# Nanobody substitutions against a response regulator transcription factor

The target is a response regulator transcription factor from Alphaproteobacteria.

Target sequence: MASLSAREREVLEGLLAGGSNKTIARDLDISPRTVEAHRARIMERLGTHSLPELVQIAVAAGLQIKQQSG

Starting nanobody, numbered sequentially along the chain: QVQLVESGGGSAQPGGSLRLSCAVSGSISGAVTLGWFRQAPGKQRELVARIIIPNGGTNYADSVKGRFTISRDNGWNTVYLQSNSLKPEDSAVYYCNVNSFRGGSVDLIDYWGQGTQVTVSS

The predicted pose of the binder on its target:
Amino acid sequence: MASLSAREREVLEGLLAGGSNKTIARDLDISPRTVEAHRARIMERLGTHSLPELVQIAVAAGLQIKQQSG
Amino acid sequence: QVQLVESGGGSAQPGGSLRLSCAVSGSISGAVTLGWFRQAPGKQRELVARIIIPNGGTNYADSVKGRFTISRDNGWNTVYLQSNSLKPEDSAVYYCNVNSFRGGSVDLIDYWGQGTQVTVSS
Repeated sequence: MASLSAREREVLEGLLAGGSNKTIARDLDISPRTVEAHRARIMERLGTHSLPELVQIAVAAGLQIKQQSG
Repeated sequence: QVQLVESGGGSAQPGGSLRLSCAVSGSISGAVTLGWFRQAPGKQRELVARIIIPNGGTNYADSVKGRFTISRDNGWNTVYLQSNSLKPEDSAVYYCNVNSFRGGSVDLIDYWGQGTQVTVSS
């Protein structure tokens, strides 16, 4: 039933696109600490502690990931 | 849609064991985690154990580590929680949970069962 908040979804999209806390914060006009908090909640919900693992999980679950620069 | 039905709850003595089962029906494409949460009276619902479906990794709450084991059959039809060395503090309603991305989007949806009561006498 519960889903990510709109803000958490936007942060997740940024993370999957390879964004940093800083670039995501700028793009969403929020603080980097707020991005860190959302990031932590997303990773807890997905059972991971690393961004590479988060990306692997998302790809395996069928999400299309934009990875144009490493 | 996904439907979850728990079974295997009941009463146990301290030090005893219960095996919880969760029958999963419906499409689970996009599923990320499959697991168990619990909620005791007056407490927040807490993670007990889960499987991270894409890589097979597991997470356990510290309070159950070494005592509880999560497993599943092929094809995600049934998830099990083997609950050994039970303590009165393990008494709670146990819920099966699937966390899934919907339709290839970043929308993350939780599916929950109705819960099964576990009671460990003191």

All structures and changes in binding described here were computed, not measured.

## CDR3 and the helix bearing target L12

Trial 1 made G30->P in CDR1, with G104->Y and V106->I in CDR3. The glycines only grazed the target, at A61 and at G62 and L63 respectively, while V106 packed against target R9, L12 and E13. The substitutions weakened predicted affinity. No reliable pose emerged, so no new contacts could be read. Glycine permits unusual backbone angles, and replacing it may have strained the loops.

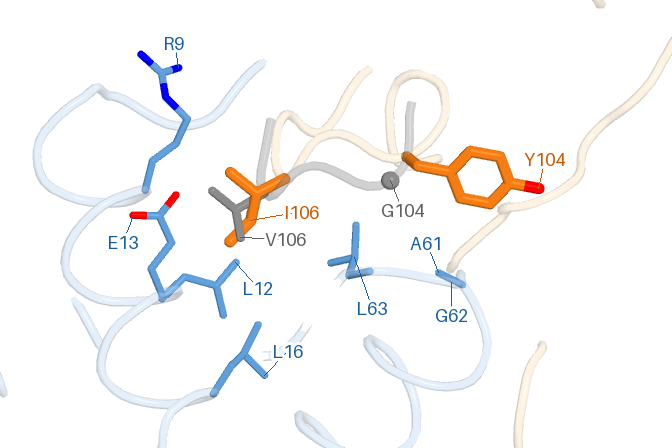
V106->I and G104->Y near target R9, L12, E13 and L63, with old side chains gray, new ones orange and target residues blue. The close-ups each come from a single predicted structure, whose polar contacts are dashed; a bond that most other predictions lack is treated as absent in the text.

Trial 2 combined G30->Y, V106->Y and D110->I. G30 and V106 sat as before, and D110 in CDR3 made a backbone hydrogen bond with target M1. Against the working design, still the starting sequence, this was predicted to be a poorer binder. Its placement was uncertain. Both trials had enlarged positions 30 and 106, suggesting limited room at one or both.

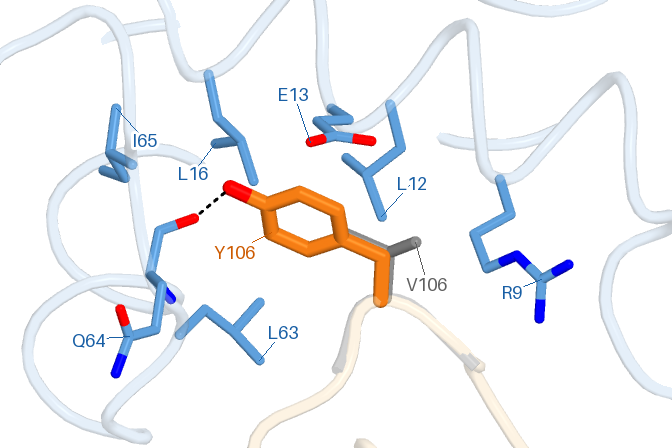
V106->Y beside target R9, L12, E13 and L16.

## The loops facing target E44 to A61

Trial 3 introduced T33->N in CDR1, P54->Y in CDR2 and N99->Y in CDR3. T33 brushed target L46, P54 rested on target I57 and A60, and N99 skimmed target R45. Predicted binding was about the same, and the working design stayed. N33 hydrogen-bonded to the backbone of target R45, Y54 lay along target E53, Q56 and I57 with a hydrogen bond to Q56, and Y99 packed on target R45 and L46. Binder F101 traded target L46 for A58. These contacts did not explain the lack of a gain.

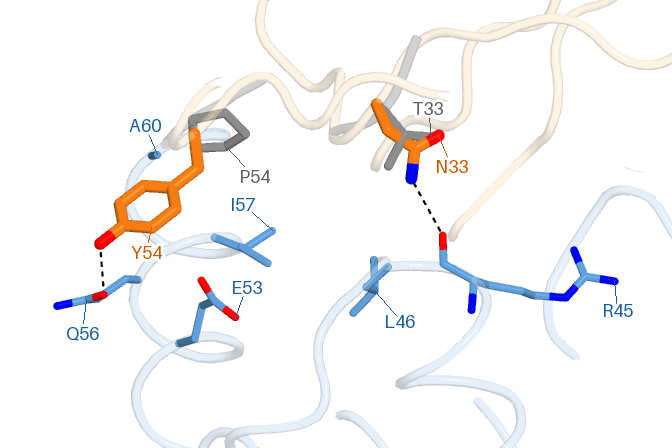
P54->Y and T33->N with target R45, L46, E53, Q56 and I57.

Trial 4 tested R50->L, N99->E and F101->W. R50 in CDR2 formed a salt bridge with target E44 and a hydrogen bond to its backbone, N99 lay lightly against target R45, and F101 in CDR3 nestled among target L12, L46, A61 and L63. The set compromised predicted affinity, and no convincing complex formed. Leucine cannot replace arginine's polar bonds, and tryptophan may have overfilled the hydrophobic pocket.

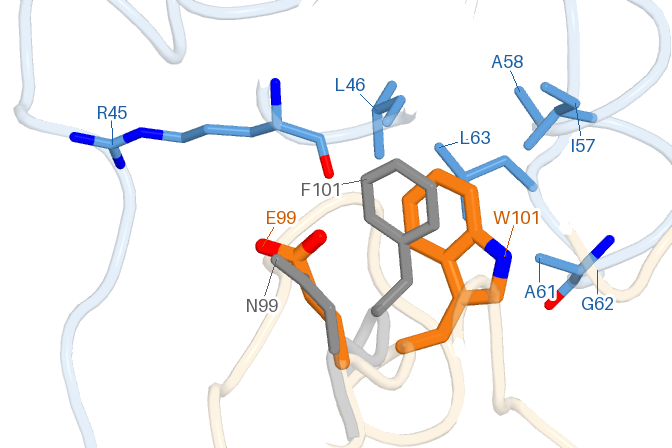
F101->W and N99->E, laid onto the earlier design's pose, near target R45, L46, A61 and L63.

Trial 5 brought together P54->Y, G57->R and D107->N. P54 contacted target I57 and A60, G57 in CDR2 had no steady partner, and D107 in CDR3 formed a salt bridge with target R9. Predicted affinity improved, and this became the working design. Y54 spread over target E53, Q56, I57 and A60, hydrogen-bonding to Q56. R57 paired with the charge of target E53 and bonded to the backbone of target G47, while N107 scarcely reached R9. The broader CDR2 contact probably outweighed the lost salt bridge, though no substitution was tested alone.

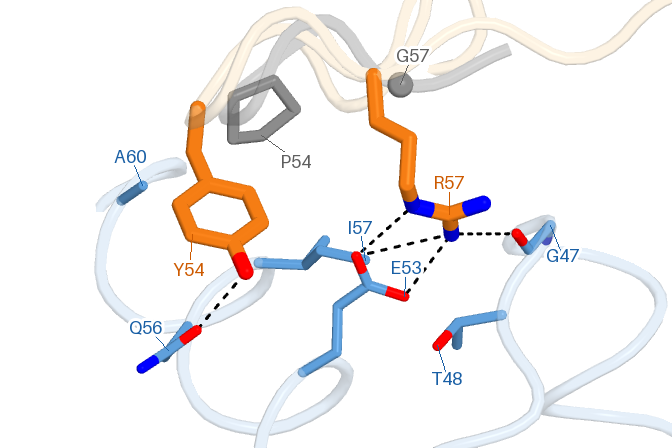
P54->Y and G57->R with target G47, E53, Q56, I57 and A60.

Trial 6 made R50->L, Y54->R and R57->Y, all in CDR2. R50 now only brushed target E44, R45 and G47, Y54 covered the target helix from E53 to A60, and R57 held target E53 and G47. The variant was predicted to be a far poorer binder than the working design. It had no dependable pose, plausibly because the aromatic packing and the salt bridge were removed together.

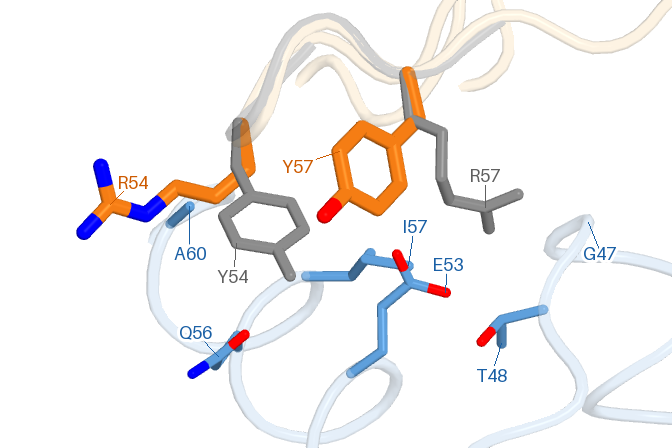
Y54->R and R57->Y, laid onto the earlier design's pose, near target G47, E53, Q56 and I57.

Trial 7 tried V32->F, Y54->W and S105->L. V32 in CDR1 fitted against target L46 and I57, Y54 lay on the target helix around Q56, and S105 in CDR3 grazed target L63. Predicted binding was much weaker. The nanobody could not be placed with confidence. Every replacement was larger, so crowding was a plausible cause.

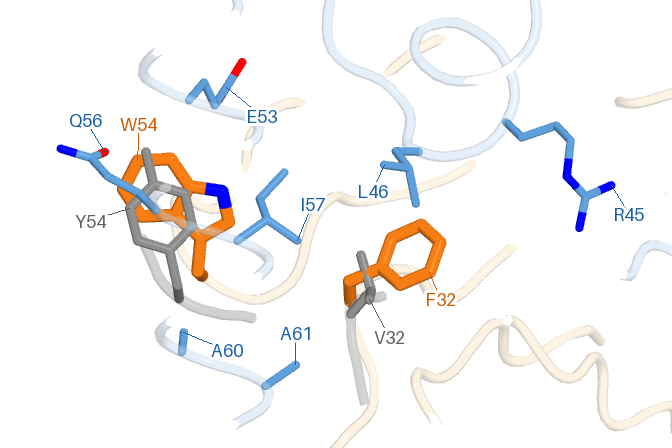
Y54->W and V32->F near target L46, Q56, I57 and A60.

## CDR3 and its neighbours across the binding face

Trial 8 paired N99->Y with V106->T. N99 made glancing contact with target R45 and L46, and V106 packed on target R9, L12 and E13. The pair boosted predicted affinity and was carried into the working design. Y99 packed against target S3 and R45. T106 gave up R9 but kept L12 and E13, hydrogen-bonding to the latter. Binder R50 also settled on target G47, and binder L108 on target S3. Threonine adds a hydroxyl at about valine's size, and tyrosine reaches farther than asparagine, so either could have helped.

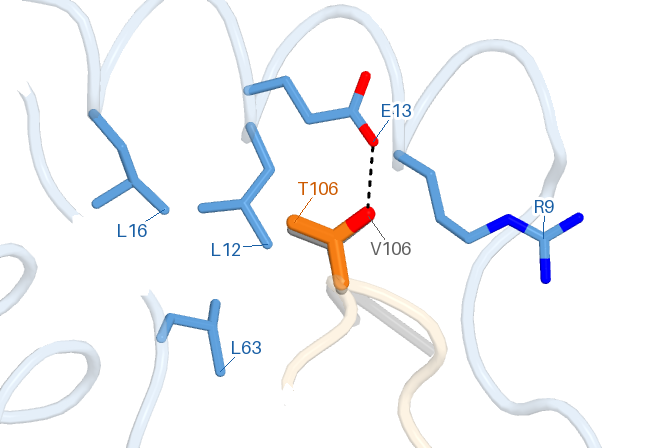
V106->T beside target R9, L12 and E13.

Trial 9 made T33->R, Y54->S and I109->W. T33 lightly touched target L46, Y54 packed on target E53, Q56, I57 and A60, and I109 in CDR3 leaned on target M1 and A2. Predicted affinity weakened sharply. R33 bonded to the backbone of target R45, W109 kept the same partners, and binder L108 gained a backbone bond to target S3. However, S54 hardly reached the helix, binder R50 lost its bonds to the backbone of target E44 and R45, and binder I52 left target G47. This loosening of CDR2 likely dominated.

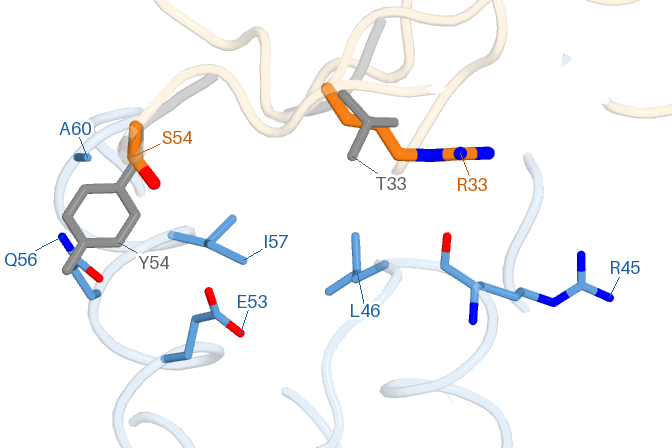
Y54->S and T33->R with target R45, L46, Q56, I57 and A60.

Trial 10 combined Y54->F and D110->Y. Y54 spanned target E53 to A60, and D110 shared a backbone hydrogen bond with target M1. Compared with the working design, the prediction was for a much poorer binder. F54 kept Q56, I57 and A60 but lost E53, and Y110 packed on M1 without the hydrogen bond. Binder R50, L108 and I109 slipped off target G47, S3 and M1 respectively. The missing hydroxyl, the disturbed contact with the target's N-terminus, or both may have been responsible.

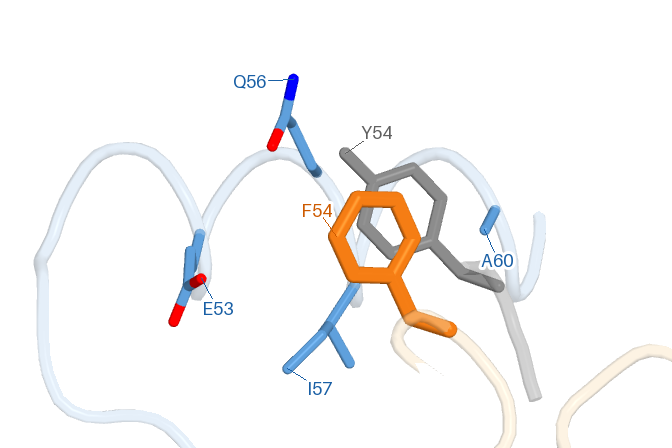
Y54->F against target E53, Q56, I57 and A60.

Trial 11 introduced R50->V, I52->Y and Y54->A in CDR2. R50 bonded to the backbone of target E44 and R45 and packed on G47, I52 touched target G47 and I57, and Y54 covered the adjoining helix. Modelled binding was far weaker. No trustworthy pose was found. Valine and alanine probably removed too much polar bonding and packing, and tyrosine may not have fitted between them.

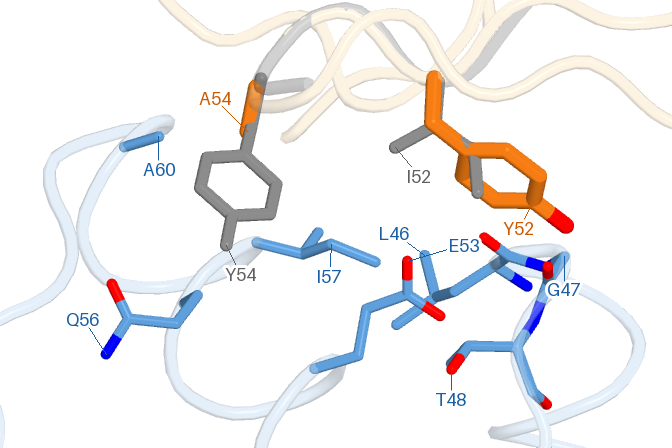
Y54->A and I52->Y, laid onto the earlier design's pose, near target G47, E53, Q56 and I57.

Trial 12 tested N59->S and F101->W. N59 in CDR2 just reached target G47, whereas F101 filled the pocket of target L12, L46, A61 and L63. The pair severely compromised predicted affinity and left the pose unresolved. Since N59 was peripheral and trial 4 had also carried W101, the larger ring was the likelier cause.

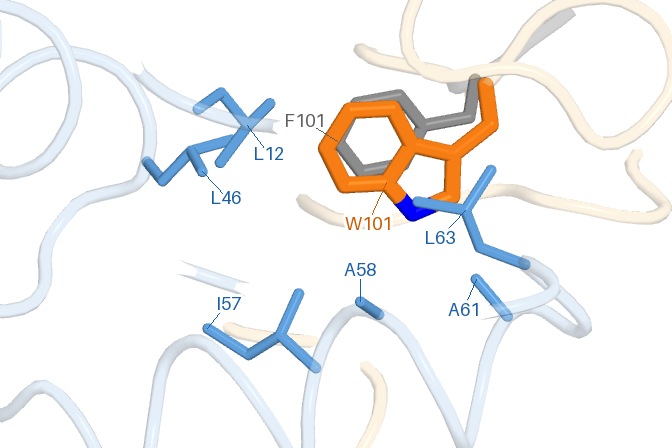
F101->W among target L12, L46, A61 and L63.

## The target's N-terminus and the rim of the site

Trial 13 made R57->S and D110->W. R57 engaged target E53 and the G47 backbone, and D110 bonded to the backbone of target M1. Predicted affinity weakened. S57 had no lasting contact, and W110 packed on target S3 instead. Binder Y99 gained target L46, but binder R50, F101 and L108 lost packing on target G47, L46 and S3 respectively. The new packing apparently could not repay these losses and the missing polar bonds.

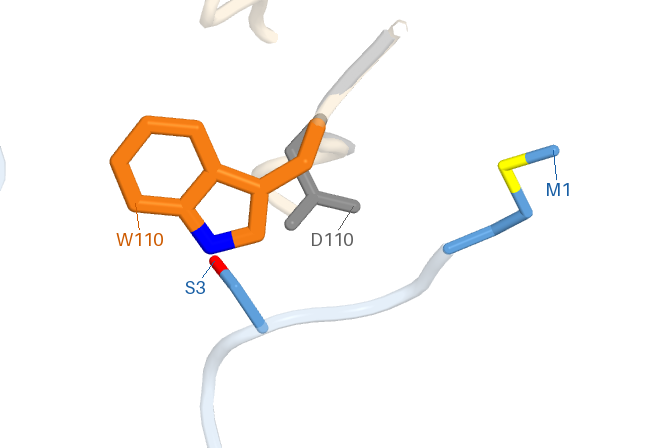
D110->W beside target M1 and S3.

Trial 14 paired S105->R with L108->M. S105 skimmed target L63, while L108 in CDR3 packed on target S3, L4 and L46 and made a backbone hydrogen bond with S3. The result was predicted to bind far more poorly than the working design. Its position on the target was unclear. Flexible methionine may have filled leucine's niche less snugly, or arginine may have been unwelcome beside hydrophobic L63.

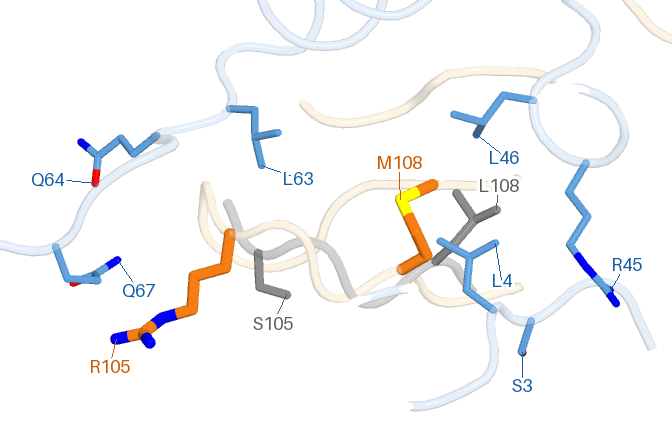
L108->M and S105->R near target S3, L4, L46 and L63.

Trial 15 combined G30->N, R50->K and L108->F. G30 grazed target A61, R50 bonded to the backbone of target E44 and R45, and L108 sat against target S3, L4 and L46. Binding was expected to be much weaker, and no firm pose resulted. Lysine keeps arginine's charge but not its branched hydrogen-bonding group, and phenylalanine is bulkier than leucine. Neither could be separated from the loss of glycine.

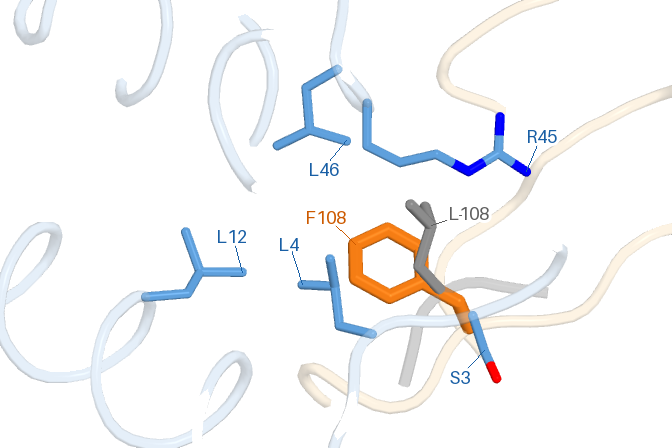
L108->F near target S3, L4, R45 and L46.

Trial 16 tried N55->E, S105->D and L108->I. N55 in CDR2 hydrogen-bonded to target E53, S105 brushed target L63, and L108 occupied its niche by target L4 and L46. The substitutions heavily compromised predicted affinity. The complex was too uncertain to show contacts. Glutamate would be expected to repel E53, and isoleucine, branching nearer the backbone, may have fitted poorly.

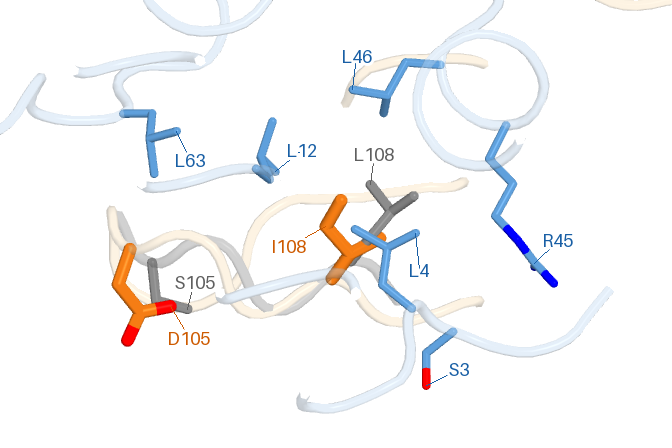
L108->I and S105->D near target S3, L4, L46 and L63.

Trial 17 made A31->I and T33->N in CDR1, with T106->V. A31 and T33 lightly touched target A61 and L46 respectively, and T106 packed on target L12 and E13, hydrogen-bonding to E13. Predicted affinity improved, giving a new working design. I31 still only grazed A61, N33 bonded to the backbone of target R45 and L46, and V106 regained target R9 while giving up the hydrogen bond. Binder L108 added packing on R45 as binder R50 lost its bond to that residue. The N33 bonds offered a plausible reason, although this substitution had also been part of the neutral trial 3.

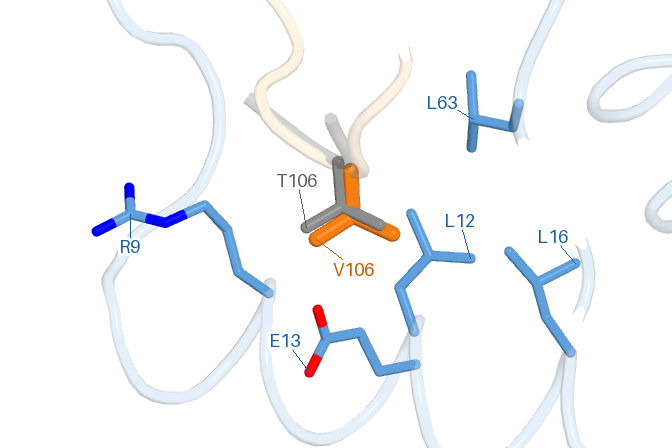
T106->V beside target R9, L12 and E13.

## The interface as a whole

The best design came from trial 17 and carried A31->I, T33->N, P54->Y, G57->R, N99->Y and D107->N. It was predicted to bind far better than the start, with moderate confidence in the modelled interface.

Final sequence: QVQLVESGGGSAQPGGSLRLSCAVSGSISGIVNLGWFRQAPGKQRELVARIIIYNGRTNYADSVKGRFTISRDNGWNTVYLQSNSLKPEDSAVYYCNVYSFRGGSVNLIDYWGQGTQVTVSS

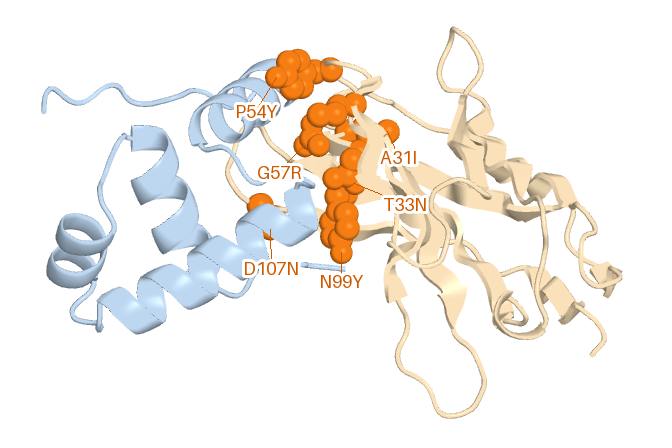
The final complex, with the target pale blue, the binder pale orange and side chains that differ from the start as orange spheres.

The predictions favored a closely fitted hydrophobic centre: binder V32 and I52 on target I57, F101 among target L12, L46, A61 and L63, and L108 by target L4 and L46. Around it they favored tyrosines at binder positions 54 and 99, and a compact valine or threonine at 106. The preferred polar partners were binder N33, R50 and R57 for the backbone of target E44 to G47, N55 and R57 for target E53, and D110 for the backbone of target M1.

They disfavored variants that enlarged binder positions 32, 52 or 101, placed an acid beside target E53, or replaced binder G30, R50, Y54, R57, S105, L108 or D110. Because substitutions always came in groups, these preferences remained inferences about any single position.